Client: The target is a DUF7793 domain-containing protein from Flavobacteriales: MIKRELYSASITFDSNQILLVTFKDKVDVDLVEMIKLVDVSLEIVNNTPFYLIVDARNILGNINHEARDYITKHEAYSKLNIAQAIIVNNMPIKILANFYIKFYAQPNPVRMFSDFEEGREWLMSQ

The starting antibody Fv is: VH: QVQLQQSGAELVRAGSSVKMSCKASGYTFKDEYINWVKQRPGQGLEWIGYIDLGNGETSYNEKFKGKTTLTVDRSSSTAYMQLRSLTSEDAAVYFCARYIDIDVDDDDDQLSSWGQGTTLTVSS VL: DIQMTQTTSSLSASLGDRVTISCRASQDILFILNWYQQKPDGTVKLLIYYADNLESGVPSRFSGSGSGTDYSLTISNLEHEDIATYFCQQDLALPLTFGGGTKLEIK

Computed backbone of the complex, before any changes:
């Protein structure tokens, strides 16, 4: 397991090719931070295809417009991603997830879950 | 698809409280966010807040925090809204509405649905 | 808070007409704008989500367009059942906010 700590999140990559991004409590994510998240994730996976879990339960809706636009359009990140589970437990995060799913132009599946293990199990079936 | 059935019209004296219900039914028993919306006669729509049917988590428009309490009975999938210290300003139709779920499992299902509304009249 | 403005409060049109209802946001809302129909009996339903996507079961004579701060709802080939009040709503940020509504009448 490879692990990195950023201002906004901890990122791990395990032997099952699961990239887990766990957002920290009440942090703001601007464009600079989103670029770091993506760059670190791409470094960790080292051209290995990956399943993505985004644990977004702590964000509280603080991802700015530029950061949202950046991640929805990032092709290199999306090319390696097999499937994505977003863990959502509040409406501000559902607003963000709906936006992401609506504007995400790539063919790999993205789904929301309220339960972490349910999301993980769905990913492993993909 | 989730359908929302609201409780019947209420006539309540100024200064008292009222509690109205919004029962969710349908295929899904997963967490749903129920929004509450106020419509005064001849006026637009105001968002009051939401409640998560699954865990009871709430958030309120600041305008309504001292006026409203949202609760849930998880066993019956029923959301409740209580209004306290009623005045003529509270006389309105109150809607519950399922928040849009763009990640639906069945392509034929509605992404959102609204209850039929509960009319509140406040007497002197 | 994001302010939503529908400057036309009421409209009269004839059956078969094409009608356009406008909505303006106080800031860029990134296409995250919904349209609702409220019938005279008070019932409300979602028509269009995220500017231009029709809800399941909504007739194709309804369409949405716009970007940034300016959005519109268009009804082609107006029918009696389209007598209603139409509200826009931004879905970008809490608190959710609605336009003041545009009442459509058939003359």
């Amino acid at each position: 397991m490879i692990k990195r700590e950023l201002y906004s999140a901890s990122i791990t990559f395990d032997s099952n090719q699961i990239l887990l991004v766990t957002f920290k409590d009440k942090v703001d994510v601007d464009l600079v931070e989103m670029i770091k998240l993506v760059d670190v994730s791409l470094e960790i996976v080292n051209n290995t295809p990956f399943y993505l879990i985004v644990d977004a339960r702590n964000i509280l809706g603080n991802i700015n417009h530029e950061a949202r636009d950046y991640i929805t359009k990032h092709e290199a990140y999306s090319k390696l991603n097999i499937a994505q589970a977003i863990i959502v437990n509040n409406m501000p995060i559902k607003i963000l997830a709906n936006f992401y799913i609506k504007f995400y132009a790539q063919p790999n599946p993205v789904r929301m879950f309220s339960d972490f293990e349910e999301g993980r199990e769905w990913l492993m079936s993909q | 698809q989730v359908q929302l059935q609201q409780s019947g019209a209420e006539l309540v004296r100024a200064g008292s409280s009222v509690k109205m219900s919004c029962k969710a039914s349908g295929y899904t028993f997963k967490d749903e966010y129920i929004n509450w919306v106020k419509q005064r006669p001849g006026q637009g729509l105001e968002w009051i807040g939401y409640i998560d049917l699954g865990n009871g988590e709430t958030s309120y428009n600041e305008k309504f925090k001292g006026k409203t309490t949202l609760t849930v009975d998880r066993s019956s999938s029923t959301a409740y809204m209580q209004l306290r210290s009623l005045t003529s300003e509270d006389a309105a139709v109150y809607f519950c509405a399922r928040y849009i779920d763009i990640d639906v499992d069945d392509d034929d299902d509605q992404l959102s649905s609204w209850g039929q509304g509960t009319t509140l009249t406040v007497s002197s | 808070d994001i302010q939503m403005t529908q400057t036309t409060s009421s409209l009269s049109a004839s059956l078969g007409d094409r009608v356009t209802i406008s909505c303006r946001a106080s800031q860029d809302i990134l296409f995250i704008l919904n349209w609702y129909q409220q019938k005279p009996d008070g019932t409300v339903k979602l028509l269009i989500y995220y500017a231009d996507n029709l809800e399941s079961g909504v007739p194709s004579r309804f369409s949405g367009s716009g970007s940034g701060t300016d959005y519109s709802l268009t009804i082609s080939n107006l029918e009696h059942e389209d007598i209603a009040t139409y509200f826009c709503q931004q879905d970008l940020a809490l608190p959710l906010t609605f336009g003041g509504g545009t009442k459509l009448e058939i003359k």

How does it sit?

Consultant: Every structure and outcome here is computed, not measured. Numbering is sequential along each chain; binder residues are marked VH or VL, and the rest are the target's.

The Fv sits on a largely helical patch. VH Tyr33, Asn35, Tyr50 and Tyr99 surround the target's Met91. VL Leu94 meets the target's Pro92, and VH Ile102 its Asn98 and Lys102. VH Lys30, Asp101 and Asp105 form salt bridges with target Glu118, Lys94 and Arg111, respectively.

Client: With leucine in place of VL Ile32, is binding predicted to be less or more avid?

Consultant: About equally avid, so the parent, our best design so far, stays. Isoleucine has no steady contact, while leucine reaches Leu96 without evident benefit.

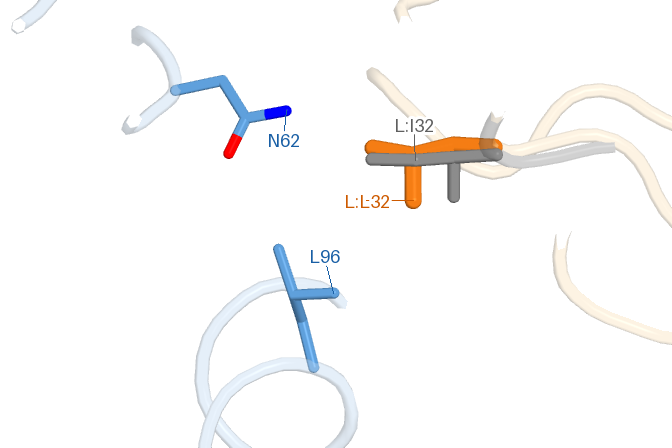
Leucine (orange) in place of VL Ile32 (gray), with target Asn62 and Leu96 (blue). Throughout, dashed lines are the polar contacts of just the one model drawn; the text follows the consensus of the predictions, so the two can differ.

Client: Does methionine in place of VH Tyr50 tighten binding?

Consultant: No, predicted binding is far weaker. Tyrosine lies against Met91 and hydrogen-bonds to its backbone. Methionine lacks both ring and hydroxyl, which may be why no reliable pose emerges.

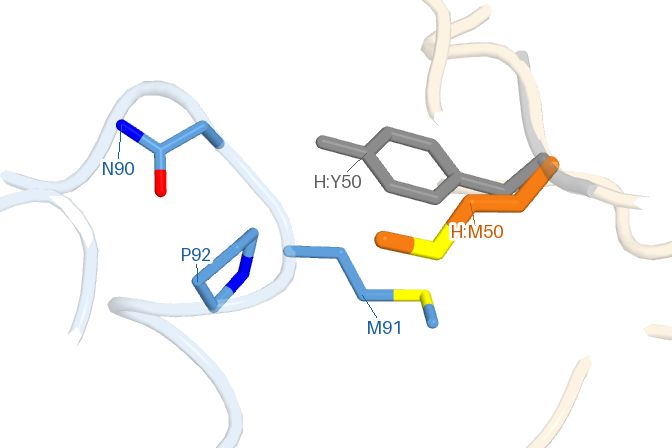
Methionine in place of VH Tyr50, with target Met91 and Pro92.

Client: Claim: tyrosine in place of VL Leu94 makes a better binder. Agree or disagree?

Consultant: Disagree; it is predicted to bind far worse. Leucine rests on Pro92, whereas the variant cannot be placed confidently. Perhaps the ring is too bulky.

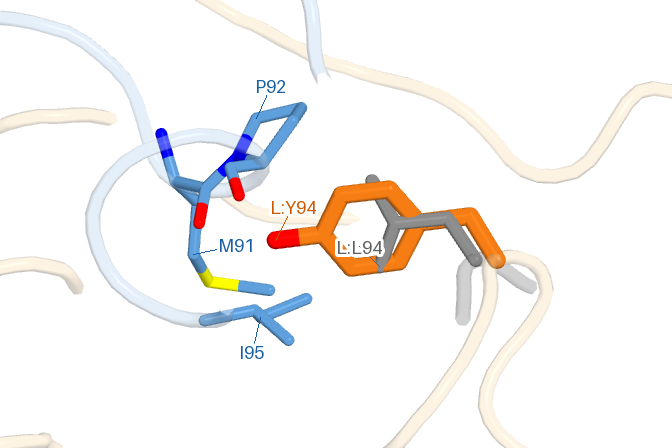
Tyrosine in place of VL Leu94, with target Met91, Pro92 and Ile95.

Client: Is binding less or more avid with asparagine in place of VH Tyr33?

Consultant: Far less avid, as modelled. The ring covers Met91 and Lys94, probably beyond a short polar side chain's reach, and the pose becomes uncertain.

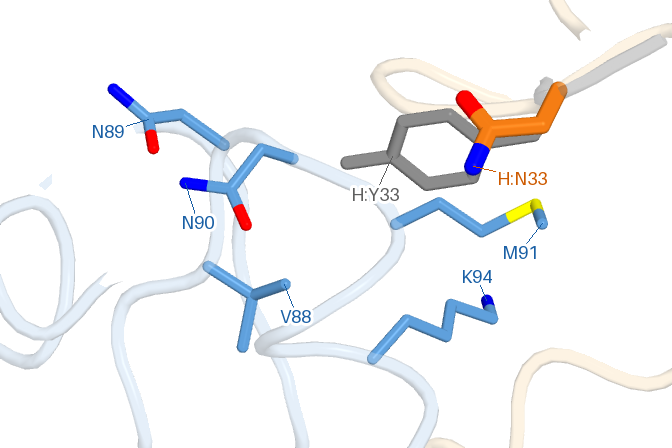
Asparagine in place of VH Tyr33, with target Met91 and Lys94.

Client: Does lysine in place of VL Phe31 give a tighter binder?

Consultant: Yes, tighter by prediction, and it becomes the parent. Phenylalanine has no steady contact, while lysine lies against Phe99. The pose also shifts: VH Asp31 gains a backbone hydrogen bond with target Lys94, and VL Tyr50 meets target Ile95 and bonds to its backbone. The benefit may come partly from this resettling.

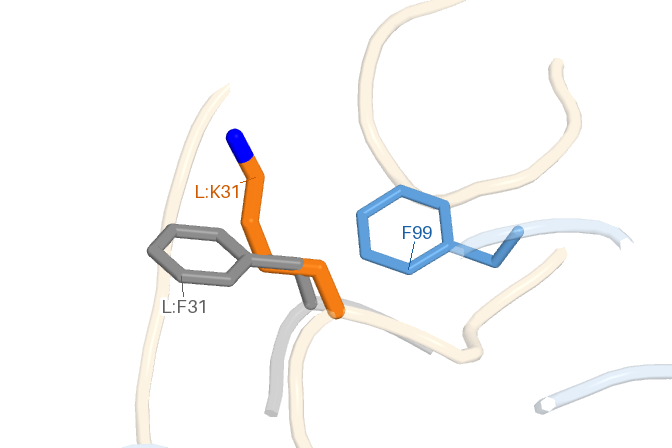
Lysine in place of VL Phe31, with target Phe99.

Client: Claim: tyrosine in place of VH Ile102 improves on this parent. Agreed?

Consultant: I disagree; predicted binding is worse. Isoleucine touches Asn98 and Lys102, with a backbone hydrogen bond to Asn98. Tyrosine leaves the pose in doubt, possibly because its ring fits poorly.

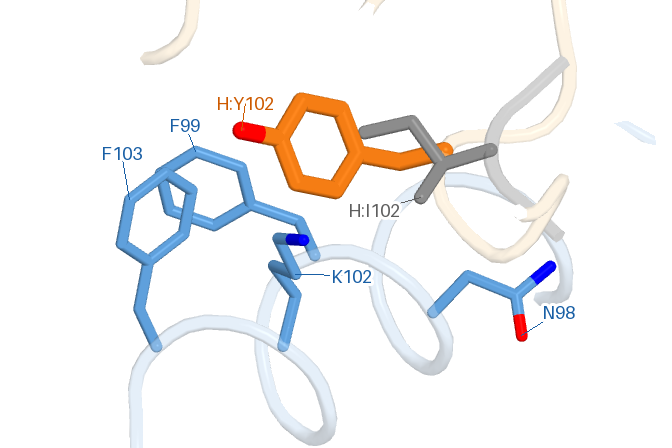
Tyrosine in place of VH Ile102, with target Asn98 and Lys102.

Client: With isoleucine in place of VH Tyr50, does it bind less or more avidly?

Consultant: Far less avidly, the prediction says, with no dependable pose. Like methionine, isoleucine cannot reproduce tyrosine's hydrogen bond to the Met91 backbone, so hydrophobicity alone seems insufficient.

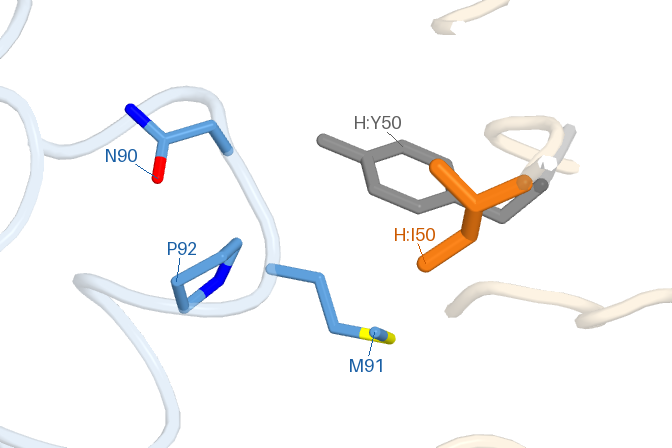
Isoleucine in place of VH Tyr50, with target Met91 and Pro92.

Client: This round has aspartate in place of VH Asn35, asparagine in place of VH Asp105 and phenylalanine in place of VL Tyr50. Is binding tighter?

Consultant: No, it is computed to be much looser. In the parent, the asparagine touches Met91 and the aspartate pairs with Arg111. The tyrosine contacts Ile95, Phe99 and Phe103 and bonds to the backbones of Ile95 and Phe99. The variant has no trustworthy pose; either charge change or the lost hydroxyl could be responsible.

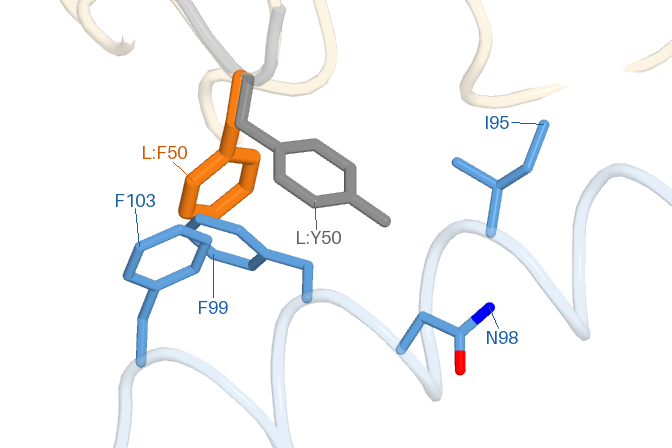
Phenylalanine in place of VL Tyr50, with target Ile95, Phe99 and Phe103.

Client: Claim: aspartate in place of VH Glu32, with phenylalanine in place of VH Tyr33, binds better. Agree or disagree?

Consultant: Disagree; it is expected to bind worse. Neither acid has a steady contact. Phenylalanine keeps tyrosine's contact with Met91 and adds Lys94, which also regains its salt bridge with VH Asp101. These contacts do not explain the decline.

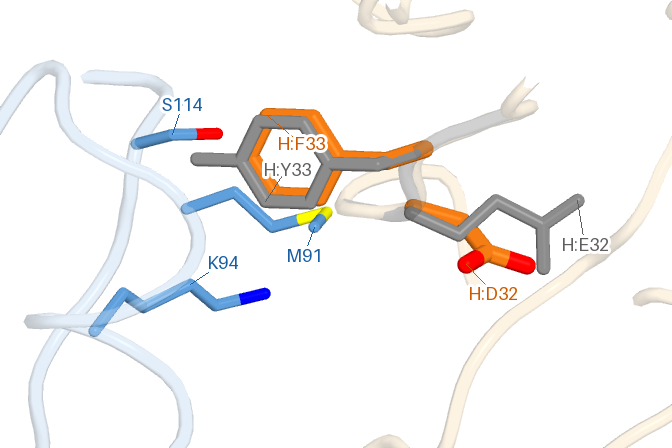
Aspartate and phenylalanine in place of VH Glu32 and Tyr33, with target Met91 and Lys94.

Client: Is leucine in place of VL Tyr49, in the framework, less or more avid?

Consultant: Less avid, by prediction. Tyrosine only grazes Phe103, yet with leucine the pose is unreliable. So light a contact hardly explains that; the ring might support the neighbouring loop.

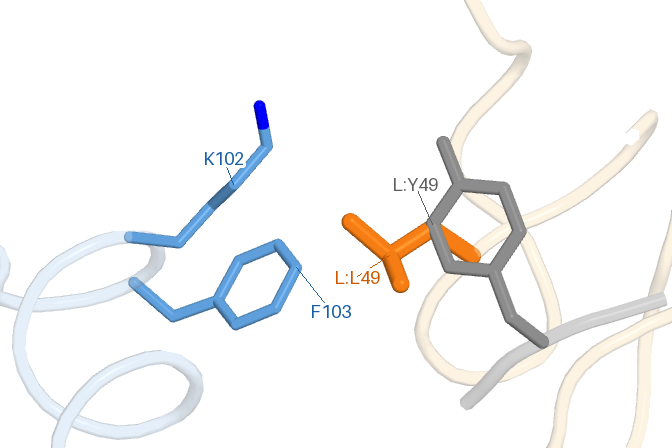
Leucine in place of VL Tyr49, with target Lys102 and Phe103.

Client: Do alanine in place of VL Tyr50 and phenylalanine in place of VL Leu94 tighten binding?

Consultant: No, modelled binding is far weaker, without a convincing pose. Alanine removes the ring lying on Ile95, Phe99 and Phe103, while phenylalanine adds bulk where leucine meets Pro92. Either could hurt.

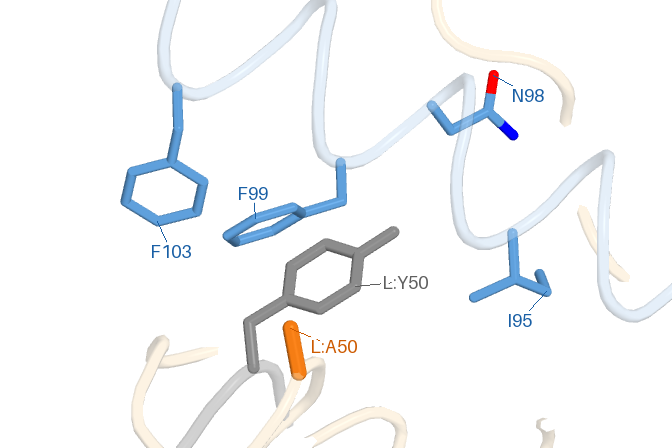
Alanine in place of VL Tyr50, with target Ile95, Phe99 and Phe103.

Client: Claim: asparagine in place of VH Tyr33, glutamine in place of VH Glu57 and serine in place of VL Asp91 improve binding. Your view?

Consultant: I disagree; predicted binding is far worse and the pose unresolved. The parent's tyrosine touches Met91, its aspartate Ile95, and its glutamate nothing steadily. The asparagine is damaging alone in an earlier round, so it may suffice here.

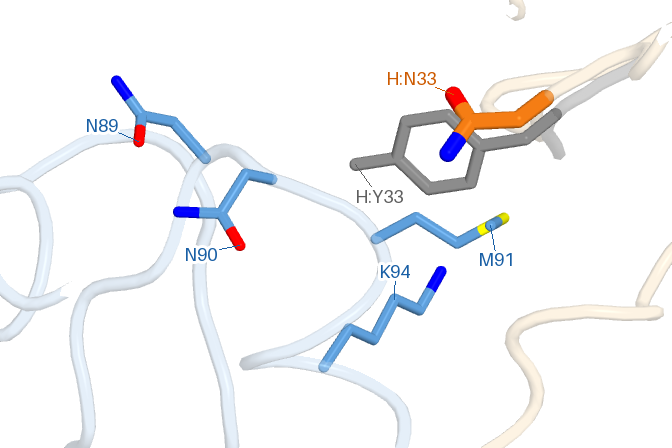
Asparagine in place of VH Tyr33, with target Met91 and Lys94.

Client: With alanine in place of VH Asp101 and leucine in place of VL Asp91, is binding less or more avid?

Consultant: More avid, as computed, and both carry forward. Alanine touches Lys94, where the parent's aspartate has no steady contact. Leucine keeps the Ile95 contact, plausibly suiting that hydrophobic residue better than a charge does. Target Lys94 also gains a hydrogen bond and packing from VH Tyr33, and trades its backbone bond with VH Asp31 for a salt bridge. VH Ile102 loses its bond to target Asn98, and VH Val104 leaves target Ile101. Neither replacement can take sole credit.

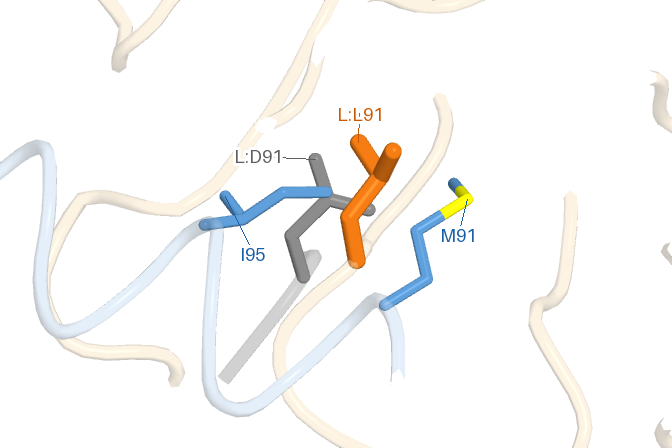
Leucine in place of VL Asp91, with target Met91 and Ile95.

Client: Is binding tighter with glycine in place of VL Leu30, glutamine in place of VL Asn53 and arginine in place of VL Ala93?

Consultant: Yes, it is predicted to be tighter, making this the parent. Leucine's contact with Asn62 gives way to glycine brushing Phe99, and glutamine keeps the Phe103 contact. Arginine forms a salt bridge with Asp28, whereas alanine has no steady partner. That bridge may help, but it is not isolated.

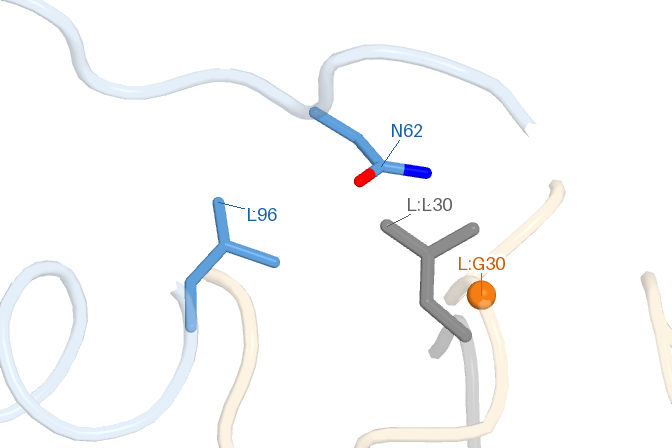
Glycine in place of VL Leu30, with target Asn62 and Leu96.

Client: Claim: phenylalanine in place of VH Tyr99, with glycine in place of both VH Asp107 and VL Tyr50, binds better. Agree or disagree?

Consultant: Disagree; it is modelled to bind worse, so the parent stays. Phenylalanine loses tyrosine's contact with Ile95, although VH Ile100 gains one. VH position 107 has no steady contact either way. VL Gly50 merely brushes target Phe99, giving up tyrosine's packing and hydrogen bonds, a plausible but unisolated cause. Elsewhere, VH loses contacts with target Pro92, Lys94 and Asn98.

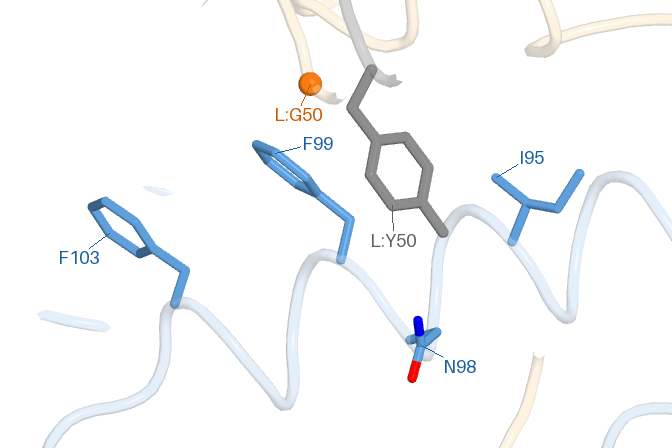
Glycine in place of VL Tyr50, with target Ile95, Asn98, Phe99 and Phe103.

Client: Which design is best overall?

Consultant: The one carrying VH Ala101 with VL Gly30, Lys31, Gln53, Leu91 and Arg93: VH: QVQLQQSGAELVRAGSSVKMSCKASGYTFKDEYINWVKQRPGQGLEWIGYIDLGNGETSYNEKFKGKTTLTVDRSSSTAYMQLRSLTSEDAAVYFCARYIAIDVDDDDDQLSSWGQGTTLTVSS VL: DIQMTQTTSSLSASLGDRVTISCRASQDIGKILNWYQQKPDGTVKLLIYYADQLESGVPSRFSGSGSGTDYSLTISNLEHEDIATYFCQQLLRLPLTFGGGTKLEIK

It is predicted to bind far better than the start, with moderate confidence in its interface.

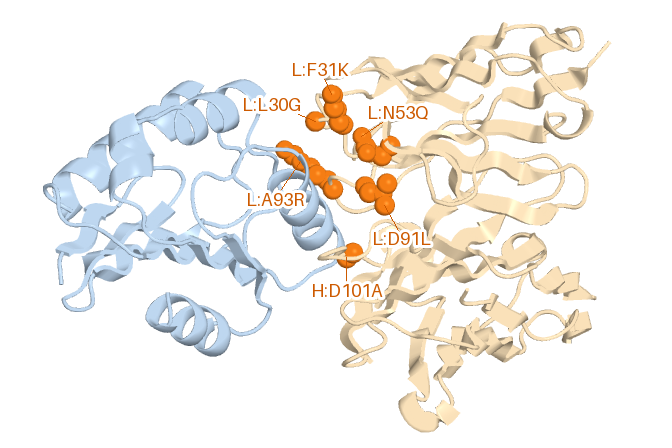
The whole complex, with the target pale blue, the binder pale orange and the replaced side chains as orange spheres.

Client: What does this target want from a binder?

Consultant: The predictions favor tyrosines that both cover and hydrogen-bond to its helical patch: VH Tyr50 at target Met91, VH Tyr33 at target Met91 and Lys94, and probably VL Tyr50, changed only in combinations, at target Ile95, Phe99 and Phe103. They favor aliphatic side chains at VL Leu94 and VH Ile102, and VL Lys31 beside target Phe99.

Grouped replacements also support small VH Ala101 by target Lys94, hydrophobic VL Leu91 on target Ile95, and positive VL Arg93 near target Asp28.

The predictions discourage stripping those tyrosines of rings or hydroxyls, putting aromatics at VL Leu94 or VH Ile102, and assuming that a lightly touching residue such as VL Tyr49 is dispensable.